The target is the Ig-like V-type domain of mouse pregnancy-specific glycoprotein 22. Its binding site spans several β-strands and the adjoining loops, and the binder is a helical miniprotein of 94 residues. None of these binders has been made or assayed, so all structures and binding effects are predictions.

Target sequence: PVPPHAAEGERVLLQVHNLPEDVQTFLWYKGVYSTQSFKITEYSIVTESLINGYAHSGREILFINGSLLLQDVTEKDSGFYTLVTIDSNVKVETAHVQVNV

Starting binder: GLRELARILRRALRLIARADKQDEYDPEAAQELVNLLKQAIRAARGSPDYEDRLRKILRAVEEMVEAGNLSMLSGVYGMIEALRREVEREIRSN

Computed backbone of the complex, before any changes:
Amino acid sequence: PVPPHAAEGERVLLQVHNLPEDVQTFLWYKGVYSTQSFKITEYSIVTESLINGYAHSGREILFINGSLLLQDVTEKDSGFYTLVTIDSNVKVETAHVQVNV
Amino acid sequence: GLRELARILRRALRLIARADKQDEYDPEAAQELVNLLKQAIRAARGSPDYEDRLRKILRAVEEMVEAGNLSMLSGVYGMIEALRREVEREIRSN
């Protein structure tokens, strides 16, 4: 669960429930669009590789279960975040999480 | 055959790695990837497991192309890499 409001300087955990059990890749984006310039970070379970995108600020931690921890948040961190998952059947799923700082 | 399949997969991996570094959708790179995957499927004839996995990857890439958004290509890279490693291992075993 992601709180609807967080204070500046706090940590916010972005979670998406009901993810497929066989997810192989997690991609997080800042905003509602999943374009390259908004990619924060990506983790592939298959290759065990983490890729930080252009939107990565250095304050994000991606957990193996797909949760994204935002540290030391500010008003600029407010808005939607998009999680894209790709499972073992190469099925792509998209979910959005809203953060209010 | 398997050697041809391995060559095609290595080309696809290089293409994805190059496309992943770009900020913008590149329709020529996207179409080239689709064409390479179709070639890989043909080269995988006789290997139902490889063929099935490649068809799933092709479907996902085709959906990305229709959406005009290739930012997720790095997500299929690992799957193609796993296939390449398996194919090359099988070549060495024969």

The target offers a hydrophobic patch at V84, I86 and V90, a polar region around Y29, K39 and E42, and a loop running through S34 to S37. Each step is compared with the parent sequence, meaning the best design up to that point.

## Step 1: positions 20 and 56

D to E at position 20, with K to Q at position 56, is predicted to bind far more weakly. In the parent, D20 hydrogen-bonds to target Q36 and forms a salt bridge with K39, while binder K56 meets target N89 and V90. The variant cannot be placed reliably, and either the longer acid or the lost lysine could be responsible.

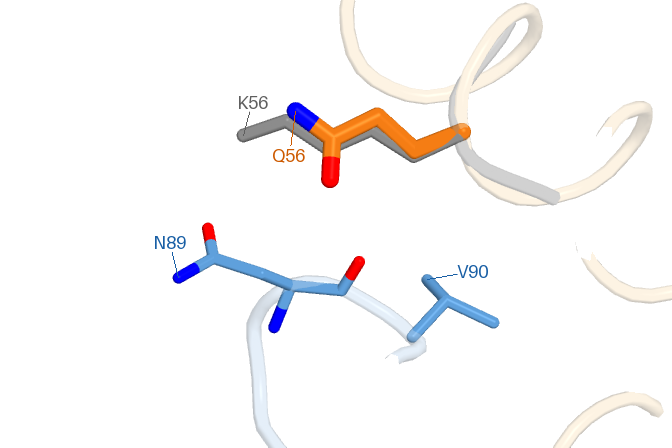
K to Q at position 56, overlaid on the parent's pose, with the old side chain gray, the new one orange and target N89 and V90 blue. These views use one predicted model apiece and draw its polar contacts as dashes; the text counts only contacts that most of the models share.

## Step 2: position 71

S to T at position 71 underperforms badly in silico. The serine, on helix 4, hydrogen-bonds to target Y29 and the S34 backbone while nestling against T35 and Q36. Threonine keeps the hydroxyl yet yields no dependable complex, suggesting that its extra methyl group fits poorly.

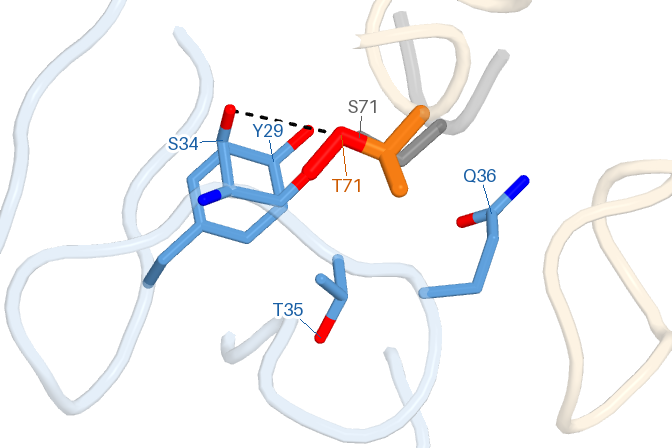
S to T at position 71, with target Y29, S34, T35 and Q36.

## Step 3: position 23

D to I at position 23 is expected to help greatly, and it enters the parent sequence. This loop residue lies against target Y54 before and after. The aromatic ring probably makes a poor neighbor for a negative charge and a better one for hydrocarbon.

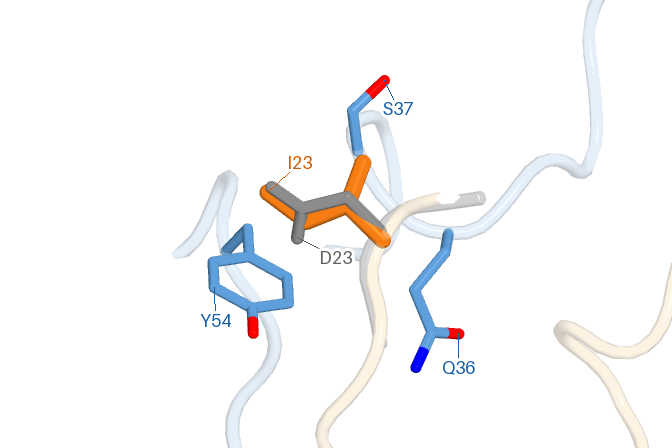
D to I at position 23, with target Q36, S37 and Y54.

## Step 4: positions 23 and 74

With I to D at position 23 and S to A at position 74, predicted binding is much weaker, and no convincing pose emerges. The first substitution undoes the previous gain. The second removes the hydroxyl that bonds to target K39 and E42, which may add to the damage.

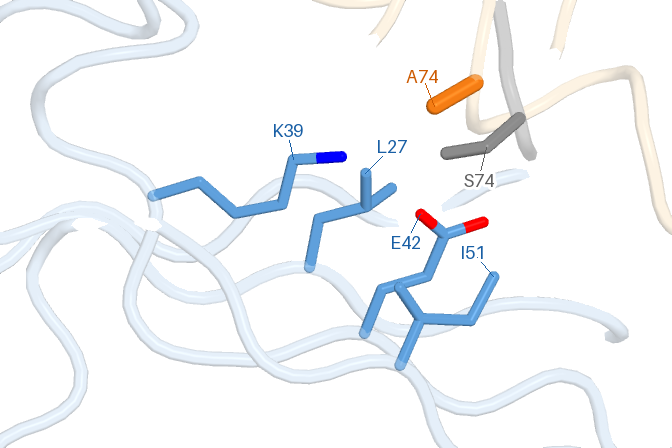
S to A at position 74, with target L27, K39, E42 and I51.

## Step 5: positions 69 and 75

Pairing N to E at position 69 with G to R at position 75 is expected to hurt severely. The parent's N69 hydrogen-bonds to target S34, and its G75 backbone to target T25 and E42. Arginine may block that close approach, but the variant's placement is uncertain and the glutamate could also contribute.

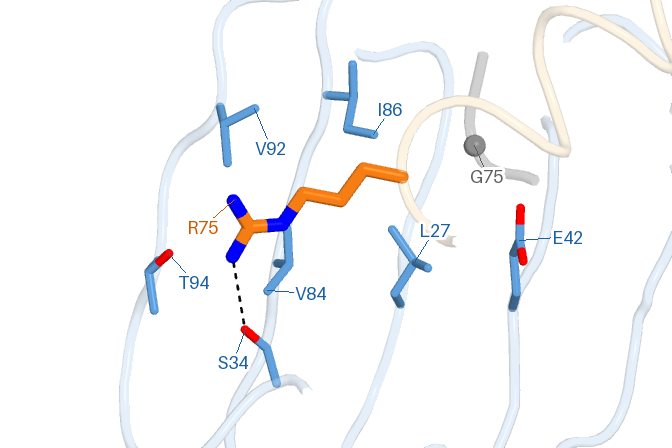
G to R at position 75, with target L27, E42, V84 and I86.

## Step 6: positions 57 and 78

I to V at position 57 plus G to N at position 78 strongly underperforms in silico, leaving the binding mode unresolved. Binder I57 rests on target V90, and G78 only grazes target S44, V46 and T47. Valine might weaken the first contact, or asparagine might crowd the second.

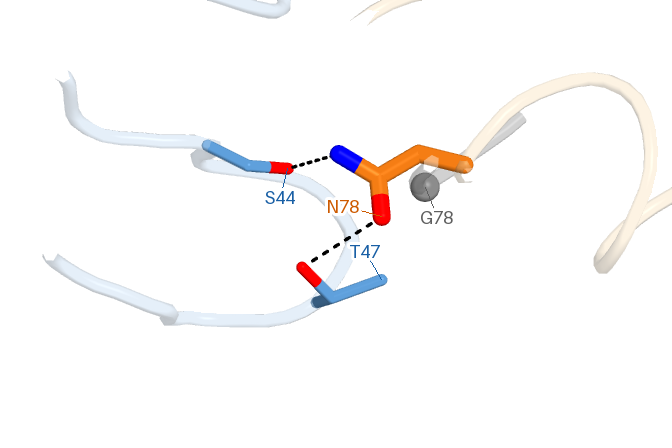
G to N at position 78, with target S44 and T47.

## Step 7: position 75

G to T at position 75, on its own, is predicted to weaken binding sharply. No reliable pose remains. Glycine's lack of a side chain probably lets helix 4 come close enough for its backbone to bond to target T25 and E42.

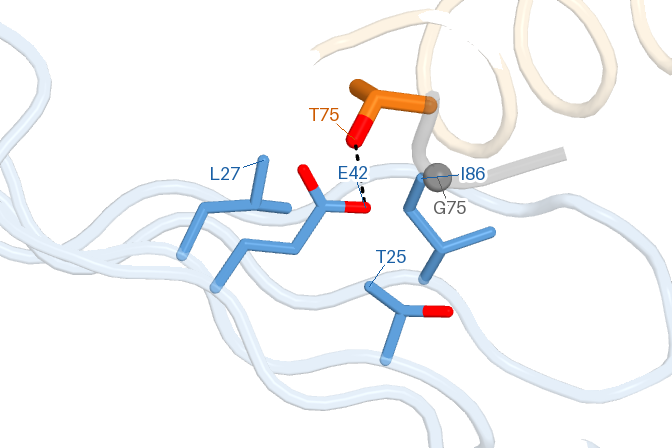
G to T at position 75, with target T25, L27, E42 and I86.

## Step 8: positions 23 and 76

I to L at position 23, alongside V to I at position 76, underperforms in silico by a wide margin. L23 keeps target Y54 and adds S37, while binder residue 76 still just brushes target I86 and V90. Binder N69 loses its packing against target T35, but these small shifts hardly explain so large a drop.

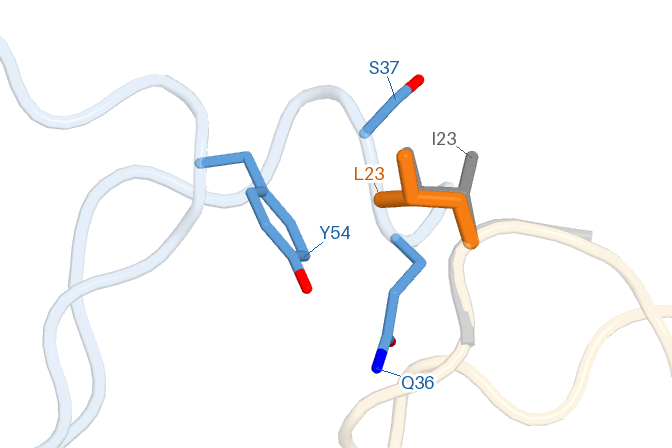
I to L at position 23, with target Q36, S37 and Y54.

## Step 9: positions 57 and 71

I to Y at position 57 and S to M at position 71 are together expected to hurt greatly. Tyrosine adds bulk near target V90, and methionine cannot replace the serine hydroxyl's bonds to target Y29 and S34. Either could explain why the complex is no longer modelled with confidence.

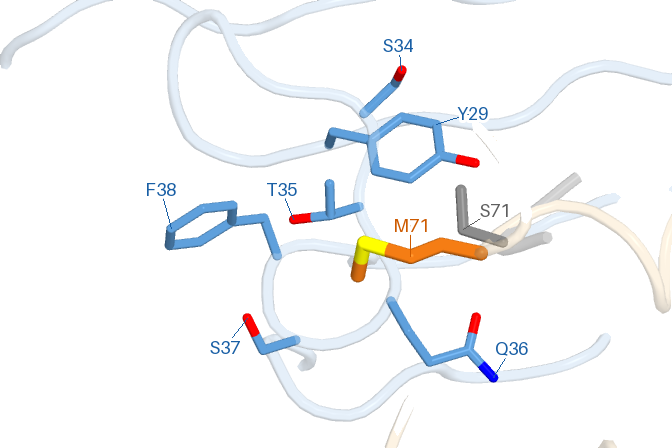
S to M at position 71, overlaid on the parent's pose, with target Y29 and S34 through F38.

## Step 10: positions 71 and 75

The variant with S to T at position 71 and G to K at position 75 is predicted to bind far more weakly. It has no trustworthy pose. T71 alone does as much in step 2, so any cost of lysine near target T25 and E42 cannot be separated out.

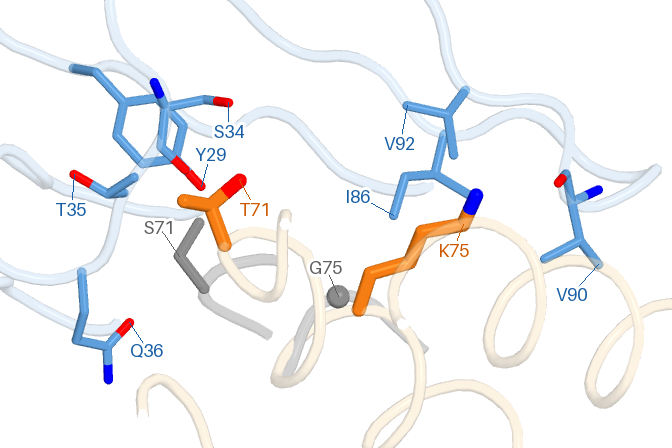
S to T at position 71 and G to K at position 75, overlaid on the parent's pose, with target Y29, Q36, I86 and V90.

## Step 11: positions 25 and 72

Y to E at position 25, with M to T at position 72, outperforms the parent sequence in silico, and both carry forward. Where Y25 has no consistent partner, E25 lies against target Q36 and hydrogen-bonds to its backbone. T72 keeps target V84 and adds Y29. Either gain may offset the looser hold of binder N69 and S71 on target S34 and T35.

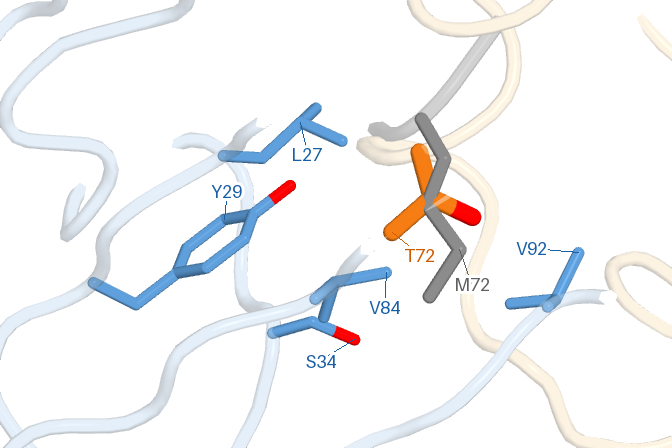
M to T at position 72, with target L27, Y29 and V84.

## Step 12: position 78

For G to W at position 78, predicted binding falls steeply and the pose becomes uncertain. Glycine's faint contact with target S44, V46 and T47 might look like room to fill. Taken with step 6, this result suggests limited clearance instead.

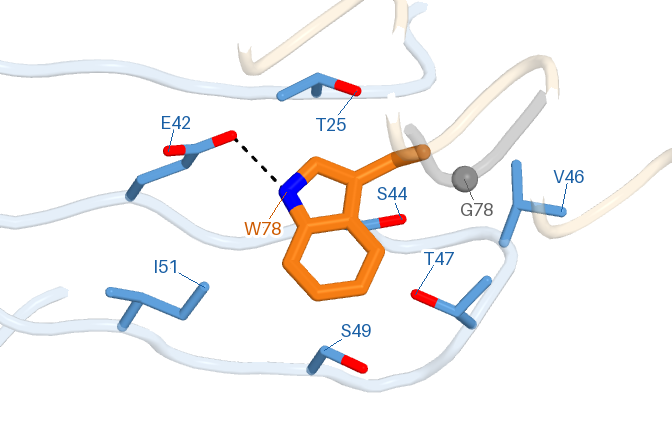
G to W at position 78, with target S44, V46 and T47.

## Step 13: positions 23 and 79

With I to K at position 23 and M to F at position 79, the binder is predicted to bind more tightly and becomes the parent sequence. K23 stays against target S37 and Y54, plausibly through its hydrocarbon stem, and gains a backbone-to-backbone hydrogen bond with S37. F79 retains methionine's contacts with target I86 and V90 and spreads onto Q24, D87 and S88, although binder A60 leaves V90. Either substitution may supply the gain.

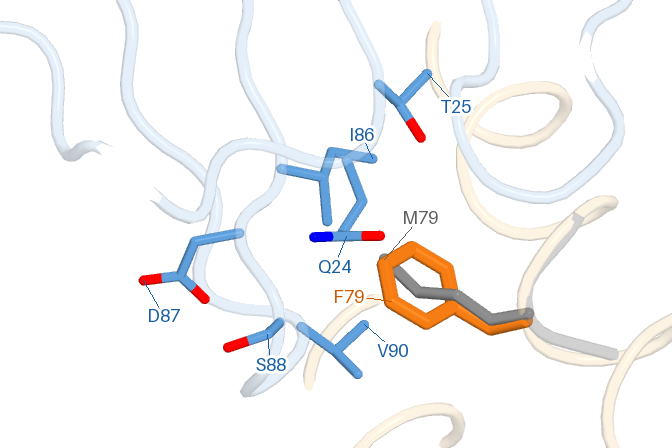
M to F at position 79, with target Q24, I86, D87, S88 and V90.

## Step 14: positions 22 and 79

Q to T at position 22, combined with F to M at position 79, is expected to hurt considerably. T22 preserves the backbone bond to target Q36, but M79 gives up target D87 and S88, and binder K23 loses its bond to target S37. This supports a role for the phenyl ring without isolating it.

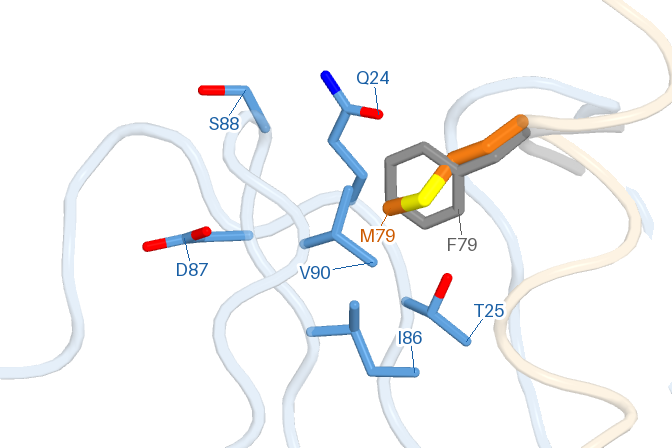
F to M at position 79, with target Q24, I86, D87, S88 and V90.

## Step 15: positions 20 and 76

D to L at position 20 plus V to L at position 76 underperforms in silico. L20 keeps the backbone bond to target Q36 and reaches I51, but forfeits the K39 salt bridge. Binder residue 76 remains marginal to the interface, so the lost charge pair is a plausible cause, though L76 cannot be ruled out.

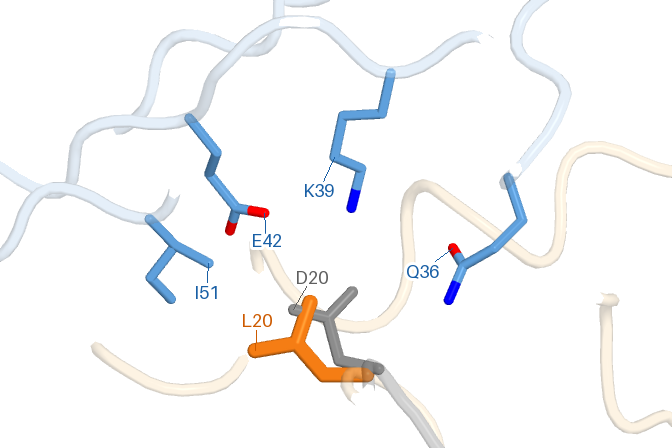
D to L at position 20, with target Q36, K39, E42 and I51.

## Step 16: positions 71 and 72

S to P at position 71, with T to I at position 72, gives weaker predicted binding. P71 bonds to target Y29 through its backbone but lacks serine's hydrogen bonds to Q36 and K39. I72 keeps target V84 and trades Y29 for S34. The thinner polar network may explain the decline, though either substitution could contribute.

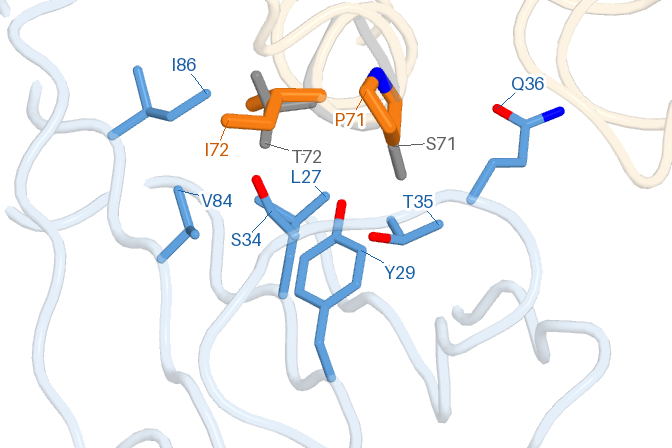
S to P at position 71 and T to I at position 72, with target Y29, S34, Q36 and V84.

## What the predictions favor

The best design comes from step 13 and far outperforms the start in silico, with a confidently modelled interface. It differs from the start by K23, E25, T72 and F79.

Final binder: GLRELARILRRALRLIARADKQKEEDPEAAQELVNLLKQAIRAARGSPDYEDRLRKILRAVEEMVEAGNLSTLSGVYGFIEALRREVEREIRSN

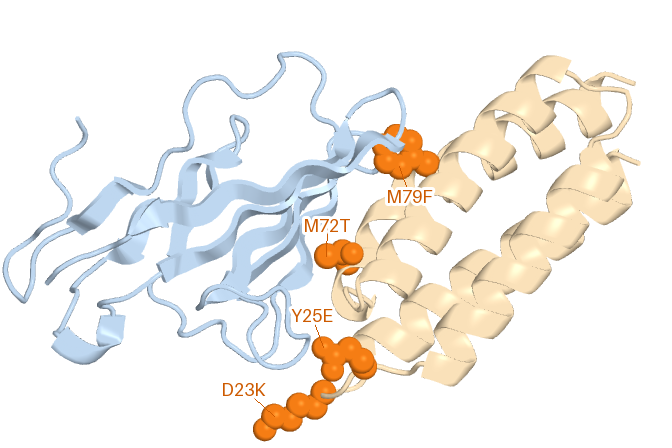
The final complex, with the target pale blue, the binder pale orange and side chains that differ from the start as orange spheres.

The predictions favor small residues where binder helix 4 meets the target: serine at 71 to bond with target Y29 and Q36, serine at 74 for target K39 and E42, and glycine at 75 and 78. Hydrophobic bulk appears to suit position 79, where phenylalanine covers target I86 and V90 and the loop between them. Binder T72 packs against target Y29 and V84, while K56 and R59 on helix 3 hold target N89 and V90.

Binder residues 20 to 25 form the other main contact. The favored combination has aspartate at 20 for target K39, isoleucine or lysine at 23 against target Y54, and glutamate at 25 for the target Q36 backbone. Most of these preferences rest on paired substitutions and remain tentative. The clearest things to avoid, each isolated by a single substitution, are aspartate at 23, threonine at 71 or 75, and tryptophan at 78.